Engineer: The target is a DUF4440 domain-containing protein from Verrucomicrobiota, possibly just one domain: MFNSPQVVLAAWLDGVNAGEADRLLELYAEGSVLVPTFSEKILNDRVGIEAYFLGLSKRGVSRVTLKEGTLNVLELANGVFALAGLYDWKFQDGELVKARFTFTVNVHKASPITHHHSSVLPRSDS

The starting antibody Fv is: VH: EVQLVESGGGLVQPGGSLRLSCAASGFTLSLDKMHWVRQAPGKGLEWVASIYRVLGRIYYADSVKGRFTISADTSKNTAYLQMNSLRAEDTAVYYCARIPWYTNLGMDYWGQGTLVTVSS VL: DIQMTQSPSSLSASVGDRVTITCRASQSIGWWLAWYQQKPGKAPKLLIYSGDELQSGVPSRFSGSRSGTDFTLTISSLQPEDFATYYCQQDYRYPYTFGQGTKVEIK

In silico complex, binder last:
């Protein structure tokens, strides 16, 4: 159980930044769906989600940071929230990938994430 | 208007105990990570302990493990460092600092420090 | 434990000089490095986080860079208020560790 949806996001950030796929996997509910930035697949089982996070370090992900002031939280039902915001993915080579996300979370569950969508920001140089 | 104010330092004999407090204002001490960093006179910075209370994570430097205990009381918006079995090498200015949960980067606010002197 | 080696330990410079301070990690830490400024009798102040990202309110004459395990803090044009001691710190793994510091003094 989690005290707030912000705590779920804090746990997710800590897990991805520690490079610990098993900690990240524990946040994802059985049957959850991940639409990841760095794979063309929609991931709908724990095996696929685990493999994705194990692969992030091989792809050179170094650090993920929530952009201050961008988090929006909407309560959908008792203990069920939609979170939306922006985060930056910094790679070992210094590349910065700016992305946006949504999470759907149930804070009453030990594995609270039921849906996570992540995509690159649209280009702003046009 | 974020502030951290340390207190509880003083002169103590080897083997003694002190409890340091870090009172926070301008933010709520619920999500952020809190750290104690010390600086011996004329020396550099040394990390001592960290607490990420909301995730139940606590870490200590090897030099203080078993002697120091970090904690936080969210109802008082205050972090603590309980220091037992003090030694002369623990003499330092002790700073508290935070890392915002949303950045997970750098200690962006520091207190003014409180001096601990361990001397016989 | 990850050791952070700063060089030089001290340097003398004039207002307007370009100043470069280096910090080497004993193992790969990615971009998990911060730079702090400390003036005598004061707490450290965060300048750079994530190796090269400027903290809010810090003048743009400060910058950070990385090449492998080597990190550099650069002050493009030294100002009178920049005479201080500078520390690097890795936040990749506990225990967090600082470099020994670089004192920047007026020439």
């Amino acid at each position: 159980m989690f005290n707030s949806p912000q705590v779920v996001l804090a746990a997710w950030l800590d897990g991805v930044n520690a490079g610990e796929a098993d900690r990240l996997l524990e946040l994802y509910a059985e049957g959850s769906v991940l639409v990841p930035t760095f794979s063309e697949k929609i991931l709908n089982d724990r095996v696929g989600i685990e493999a994705y996070f194990l692969g992030l370090s091989k792809r050179g992900v170094s650090r993920v940071t929530l952009k201050e002031g961008t988090l929006n939280v909407l309560e959908l039902a008792n203990g069920v929230f939609a979170l939306a915001g922006l985060y930056d993915w910094k790679f070992q080579d210094g590349e910065l990938v700016k992305a946006r996300f949504t999470f759907t979370v149930n804070v009453h569950k030990a594995s609270p994430i039921t849906h996570h969508h992540s995509s690159v920001l649209p280009r702003s140089d046009s | 208007e974020v502030q951290l104010v340390e207190s509880g330092g003083g002169l103590v004999q080897p083997g003694g105990s002190l409890r340091l407090s870090c009172a926070a204002s301008g933010f709520t001490l619920s999500l952020d990570k809190m750290h104690w960093v010390r600086q011996a006179p004329g020396k550099g910075l040394e990390w001592v302990a960290s607490i990420y209370r909301v995730l139940g994570r606590i870490y200590y430097a090897d030099s203080v493990k078993g002697r120091f205990t970090i904690s936080a009381d969210t109802s008082k918006n205050t972090a603590y460092l309980q220091m037992n079995s003090l030694r002369a090498e623990d003499t330092a200015v002790y700073y508290c600092a935070r890392i915002p949960w949303y950045t997970n980067l750098g200690m962006d606010y520091w207190g003014q420090g409180t001096l601990v002197t361990v001397s016989s | 434990d990850i050791q952070m080696t700063q060089s030089p330990s001290s340097l003398s410079a004039s207002v307007g000089d370009r100043v470069t301070i280096t910090c080497r990690a004993s193992q790969s830490i990615g971009w998990w490095l911060a730079w702090y400024q400390q003036k005598p009798g004061k707490a450290p102040k965060l300048l750079i986080y994530s190796g090269d990202e400027l903290q809010s309110g810090v003048p743009s004459r400060f910058s950070g860079s990385r090449s492998g395990t080597d990190f550099t803090l650069t002050i493009s044009s030294l100002q009178p208020e920049d005479f201080a001691t500078y520390y690097c710190q890795q936040d990749y793994r506990y225990p967090y560790t600082f470099g020994q510091g670089t004192k920047v003094e007026i020439k």

Where does it sit?

Analyst: Across a helical face carrying Ala10 and Asp14, and neighbouring strands bearing Arg63, Leu66 and Lys90. Numbering is sequential along each chain. Antibody residues are marked HC (heavy chain) or LC (light chain); unmarked ones are the target's. All structures and outcomes here are model predictions, untested by experiment.

Engineer: What does HC Y102Q+L105G do?

Analyst: Computed binding goes up, making this the incumbent. In CDR-H3, HC Gln102 keeps the tyrosine's backbone hydrogen bond and packing with Leu66 but loses Glu68. HC Gly105 and Thr103 form backbone hydrogen bonds to Arg63, replacing one from HC Asn104. Smaller side chains may let the loop settle closer.

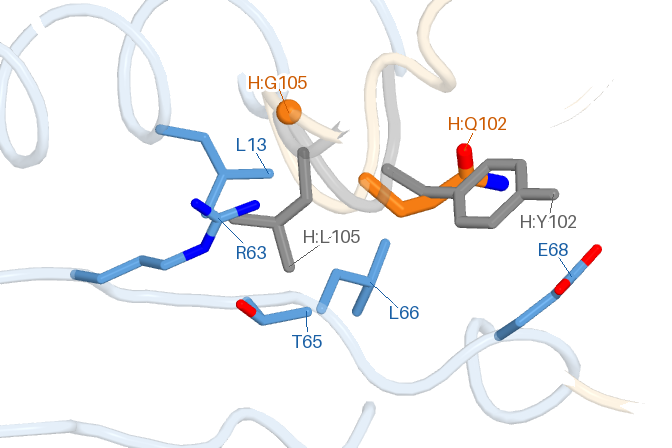
HC Y102Q+L105G near target Arg63, Leu66 and Glu68, with old side chains gray, new ones orange and target residues blue. Dashes in these pictures mark polar contacts in a single prediction; only those that persist from model to model count as bonds in the text.

Engineer: And HC L31F+K33R+P100R with LC Y49T?

Analyst: Up goes computed binding, and all four swaps carry forward. In CDR-H1, the larger HC Phe31 extends packing from Gln6 and Val7 to Ala10. HC Arg33 and Arg100 form new salt bridges with Asp14 and Glu68, while LC Thr49 makes no steady contact. Matching those acids probably helps, though no swap is isolated.

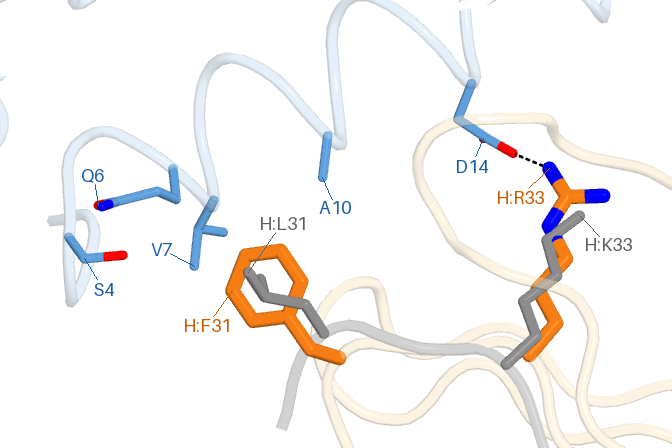
HC L31F+K33R beside target Gln6, Val7, Ala10 and Asp14.

Engineer: What about HC Y52R+L55R+R57K, in CDR-H2?

Analyst: Computed binding goes down sharply, and no reliable placement emerges. In the incumbent, HC Tyr52 and Leu55 pack against the helix, while HC Arg57 pairs with Asp14. Extra positive charge near Arg23 may be unwelcome.

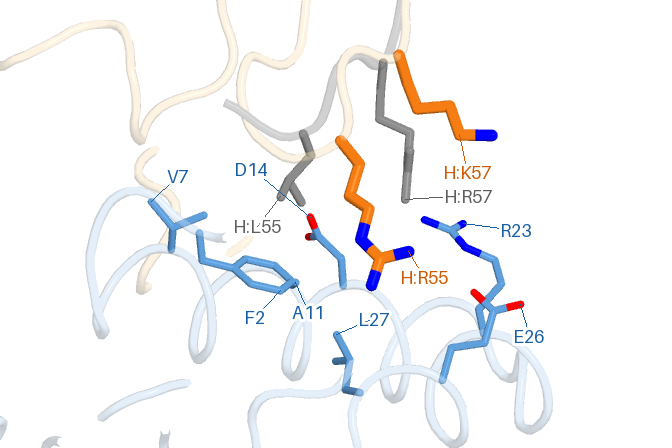
HC L55R+R57K with target Ala11, Asp14 and Arg23.

Engineer: How does HC R100S+N104G with LC W32K fare?

Analyst: It sends computed binding down. HC Ser100 loses the Glu68 salt bridge, and HC Gly104 the hydrogen bond to Asn17. In CDR-L1, LC Lys32 hydrogen-bonds to the target backbone but lacks tryptophan's broad packing on Asn17 and Arg63.

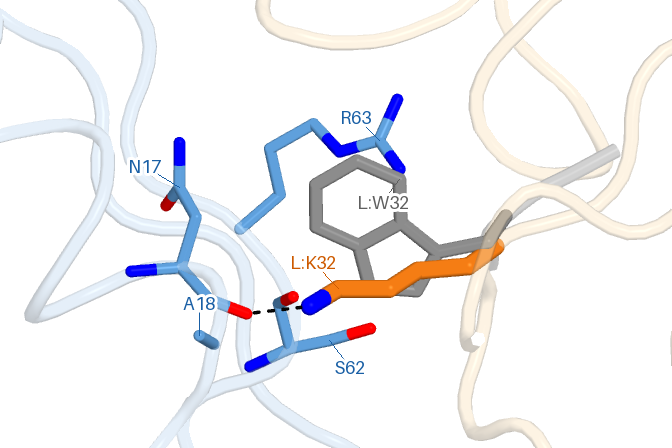
LC W32K among target Asn17, Ser62 and Arg63.

Engineer: Take HC R33S+R100E+W101H+T103K.

Analyst: Computed binding goes far down, leaving the docking uncertain. The swaps remove two salt-bridging arginines, put an acid where Glu68 could repel it, and shrink the tryptophan covering Leu9, Ala10 and Leu66. HC Lys103 also brings positive charge toward Arg63. Any of these could contribute.

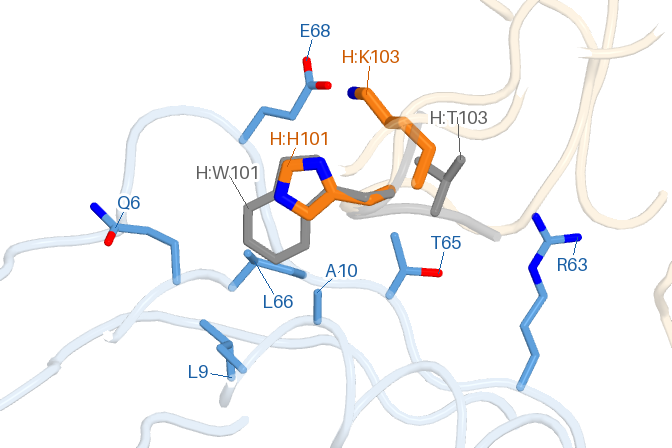
HC W101H+T103K laid onto the earlier design's pose, near target Leu9, Ala10, Arg63 and Leu66.

Engineer: And HC R100Y+T103W+N104K?

Analyst: Again computed binding goes steeply down, with no dependable arrangement to inspect. Tyrosine cannot form a salt bridge with Glu68, and bulkier residues may crowd the loop where HC Thr103 meets Arg63 and Thr65.

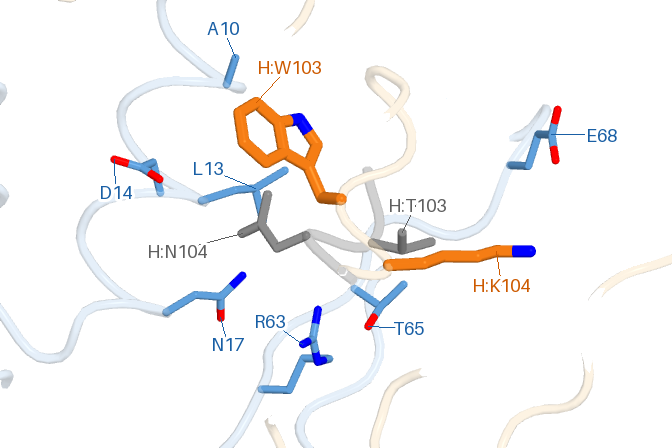
HC T103W+N104K near target Asn17, Arg63 and Thr65.

Engineer: What comes of HC G105L with LC W32Y+S50Y+R93Y?

Analyst: Computed binding goes down a long way. HC Leu105 packs against Arg63, but LC Tyr32 loses Asn17, and LC Tyr50 exchanges serine's hydrogen bonds to Arg63 and Lys90 for contacts with Ser62 and packing on Lys90. LC Tyr93 finds no steady partner. LC Trp31 also loses contacts, suggesting added bulk disturbs the strand interface.

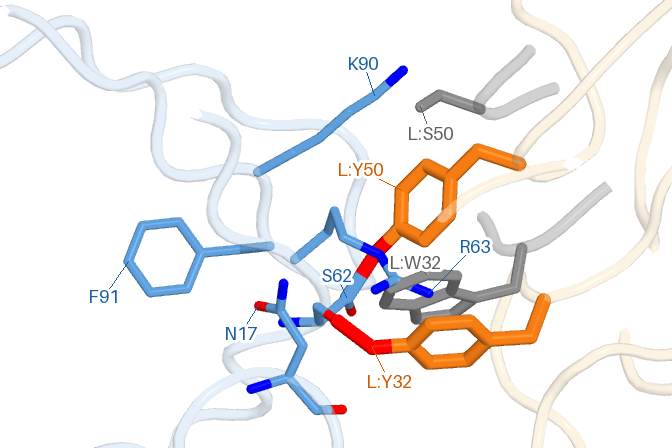
LC W32Y+S50Y around target Ser62, Arg63 and Lys90.

Engineer: How about HC R33S with LC S50A+R93F?

Analyst: This round takes computed binding down. HC Ser33 loses the Asp14 salt bridge, and LC Ala50, lacking a hydroxyl, loses the Arg63 hydrogen bond. LC Phe93 adds no lasting contact. The missing polar interactions are the likely cost.

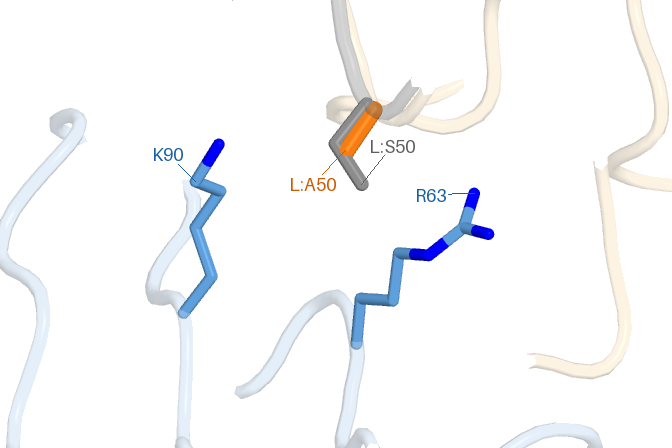
LC S50A beside target Arg63 and Lys90.

Engineer: And HC F31L+R100S with LC W32K+E53D?

Analyst: Computed binding goes down heavily. HC Leu31 reaches only Gln6, HC Ser100 releases Glu68, and the unchanged HC Arg33 loses its Asp14 salt bridge. LC Lys32 sits near Arg63, where like charges may repel. LC Asp53 preserves the Lys90 salt bridge, so looks less suspect.

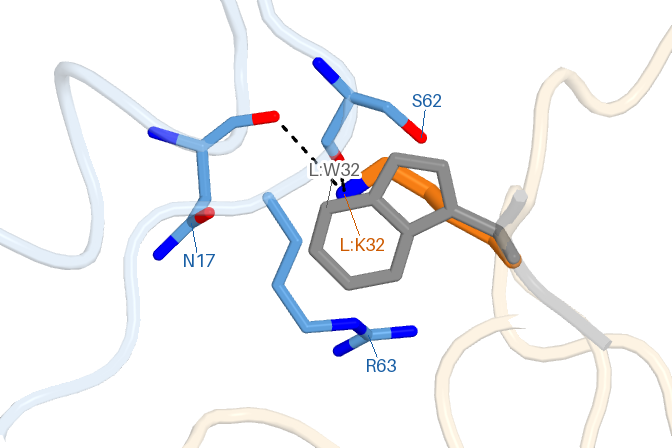
LC W32K next to target Asn17, Ser62 and Arg63.

Engineer: What happens with HC R100Y+Q102A?

Analyst: Computed binding goes down substantially. HC Ala102 retains the backbone hydrogen bond and packing with Leu66, while HC Tyr100 merely rests against Glu68. That points toward the lost salt bridge, although HC Asn104 also loses its bond to Asn17.

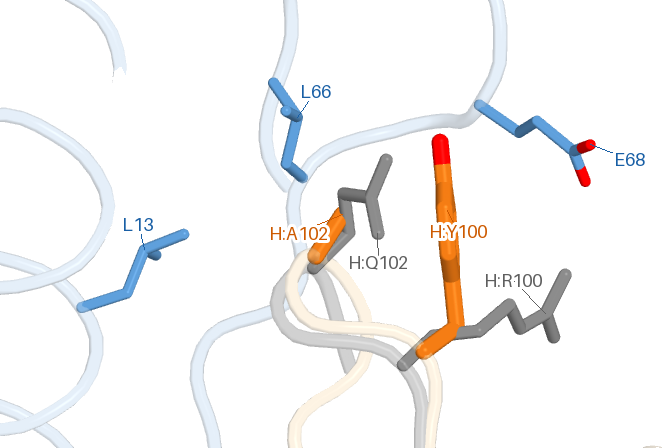
HC R100Y+Q102A near target Leu66 and Glu68.

Engineer: And LC W31N+E53G?

Analyst: Down goes computed binding. LC Asn31 holds Ser62 and Lys90 but cannot match tryptophan's reach across Phe91, Gln92 and Gly94. LC Gly53 gives up a salt bridge to Lys90. Both losses plausibly matter.

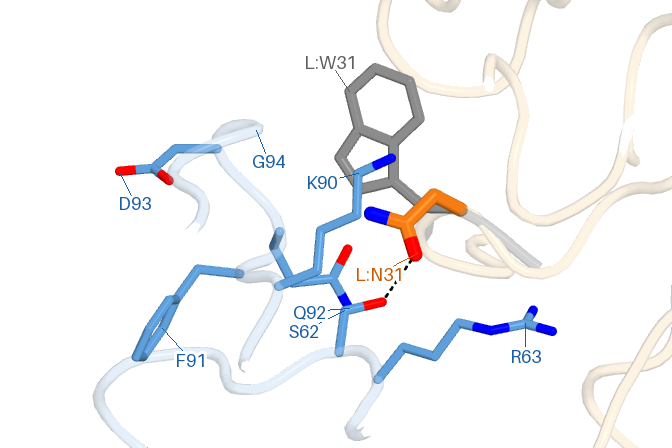
LC W31N facing target Ser62, Lys90, Phe91, Gln92 and Gly94.

Engineer: Consider HC R33Y+R57Q with LC G30Y.

Analyst: The trio drives computed binding far down. Both HC salt bridges to Asp14 become neutral hydrogen bonds. Removing the like charge near Arg23 and packing LC Tyr30 against Ser62 and Gln92 apparently cannot compensate.

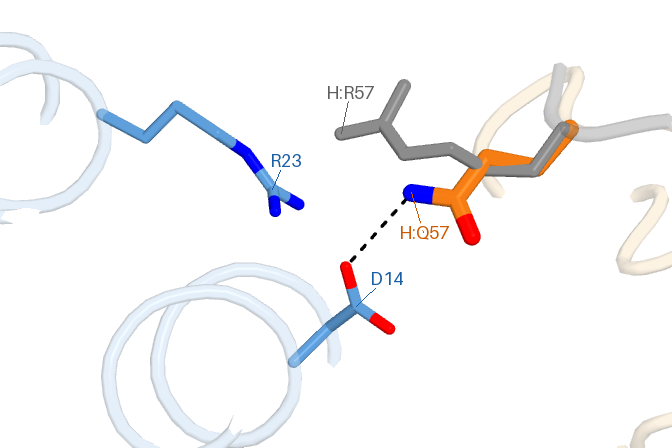
HC R57Q with target Asp14 and Arg23.

Engineer: What about HC Y52F+R53A+N104G?

Analyst: Computed binding goes up, giving a new incumbent. Direct contacts explain little: HC Phe52 loses packing on Asp14, HC Gly104 loses the Asn17 bond, and HC position 53 has no steady contact either way. HC Trp101 regains Leu13 and LC Asp91 pairs with Arg63, but both also happen in losing rounds. N104G featured in a loss too, so its own effect is unresolved.

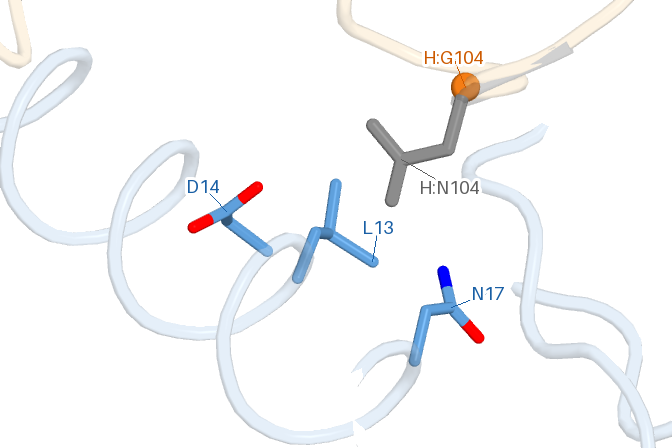
HC N104G near target Leu13, Asp14 and Asn17.

Engineer: And HC T103D with LC W31N+W32Y?

Analyst: Against the new incumbent, computed binding goes down sharply. HC Asp103 loses the backbone hydrogen bond to Arg63 without gaining a salt bridge. LC Tyr32 makes hydrogen bonds, but LC Asn31 abandons Gln92 and Gly94, and HC Arg33 loses its Asp14 salt bridge. The smaller residues seem unable to replace the tryptophan pair.

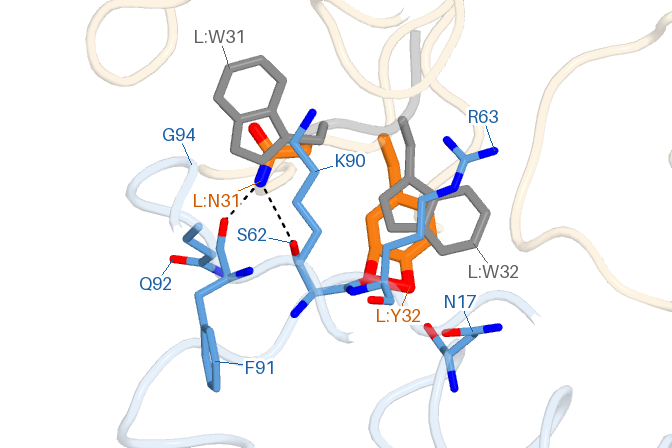
LC W31N+W32Y among target Asn17, Ser62, Arg63, Lys90 and Gln92.

Engineer: How does HC Q102W with LC S50I do?

Analyst: Computed binding goes down. HC Trp102 keeps Leu66 and packs against Glu68, perhaps displacing HC Arg100, whose salt bridge disappears. LC Ile50 packs on Arg63 and Lys90 but loses serine's hydrogen bonds, and LC Glu53 no longer pairs with Lys90.

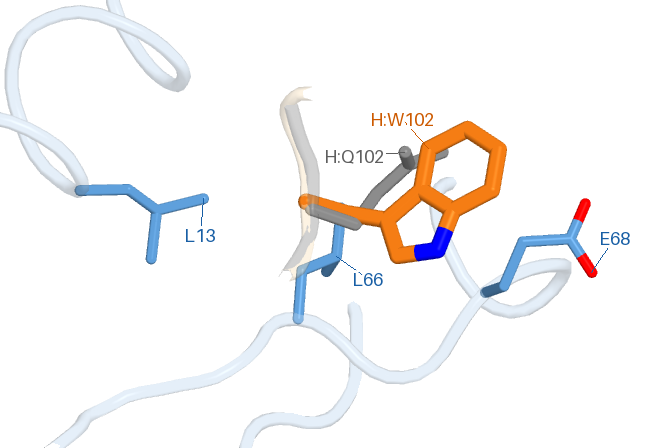
HC Q102W beside target Leu66 and Glu68.

Engineer: Which design comes out best?

Analyst: The incumbent, carrying HC L31F+K33R+Y52F+R53A+P100R+Y102Q+N104G+L105G and LC Y49T. Its computed binding is far above the start's, and its interface is confidently predicted: VH: EVQLVESGGGLVQPGGSLRLSCAASGFTLSFDRMHWVRQAPGKGLEWVASIFAVLGRIYYADSVKGRFTISADTSKNTAYLQMNSLRAEDTAVYYCARIRWQTGGGMDYWGQGTLVTVSS VL: DIQMTQSPSSLSASVGDRVTITCRASQSIGWWLAWYQQKPGKAPKLLITSGDELQSGVPSRFSGSRSGTDFTLTISSLQPEDFATYYCQQDYRYPYTFGQGTKVEIK

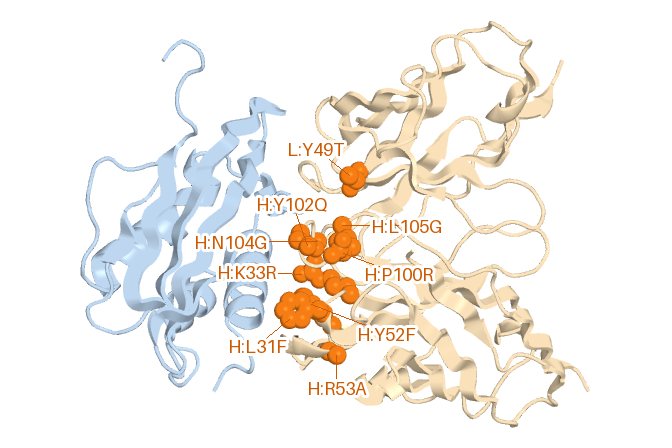
The whole final complex, target pale blue and binder pale orange, with side chains that differ from the start as orange spheres.

Engineer: So what does this target want?

Analyst: The predictions favor matched charges: HC Arg33 and Arg57 for Asp14, HC Arg100 for Glu68, LC Asp91 for Arg63, and acids at LC 52 and 53 for Lys90. They favor broad aromatic packing, with HC Phe31 on the helix, HC Trp101 between helix and strand, and LC Trp31 and Trp32 along the strands. Small or polar residues suit HC 102 to 105, preserving backbone hydrogen bonds to Leu66 and Arg63, and serine suits LC 50.

Since every round combines swaps, these preferences are inferred. The predictions argue against neutralizing those arginines, shrinking the tryptophans, adding positive charge near Arg23 or Arg63, and crowding the strands with bulky side chains.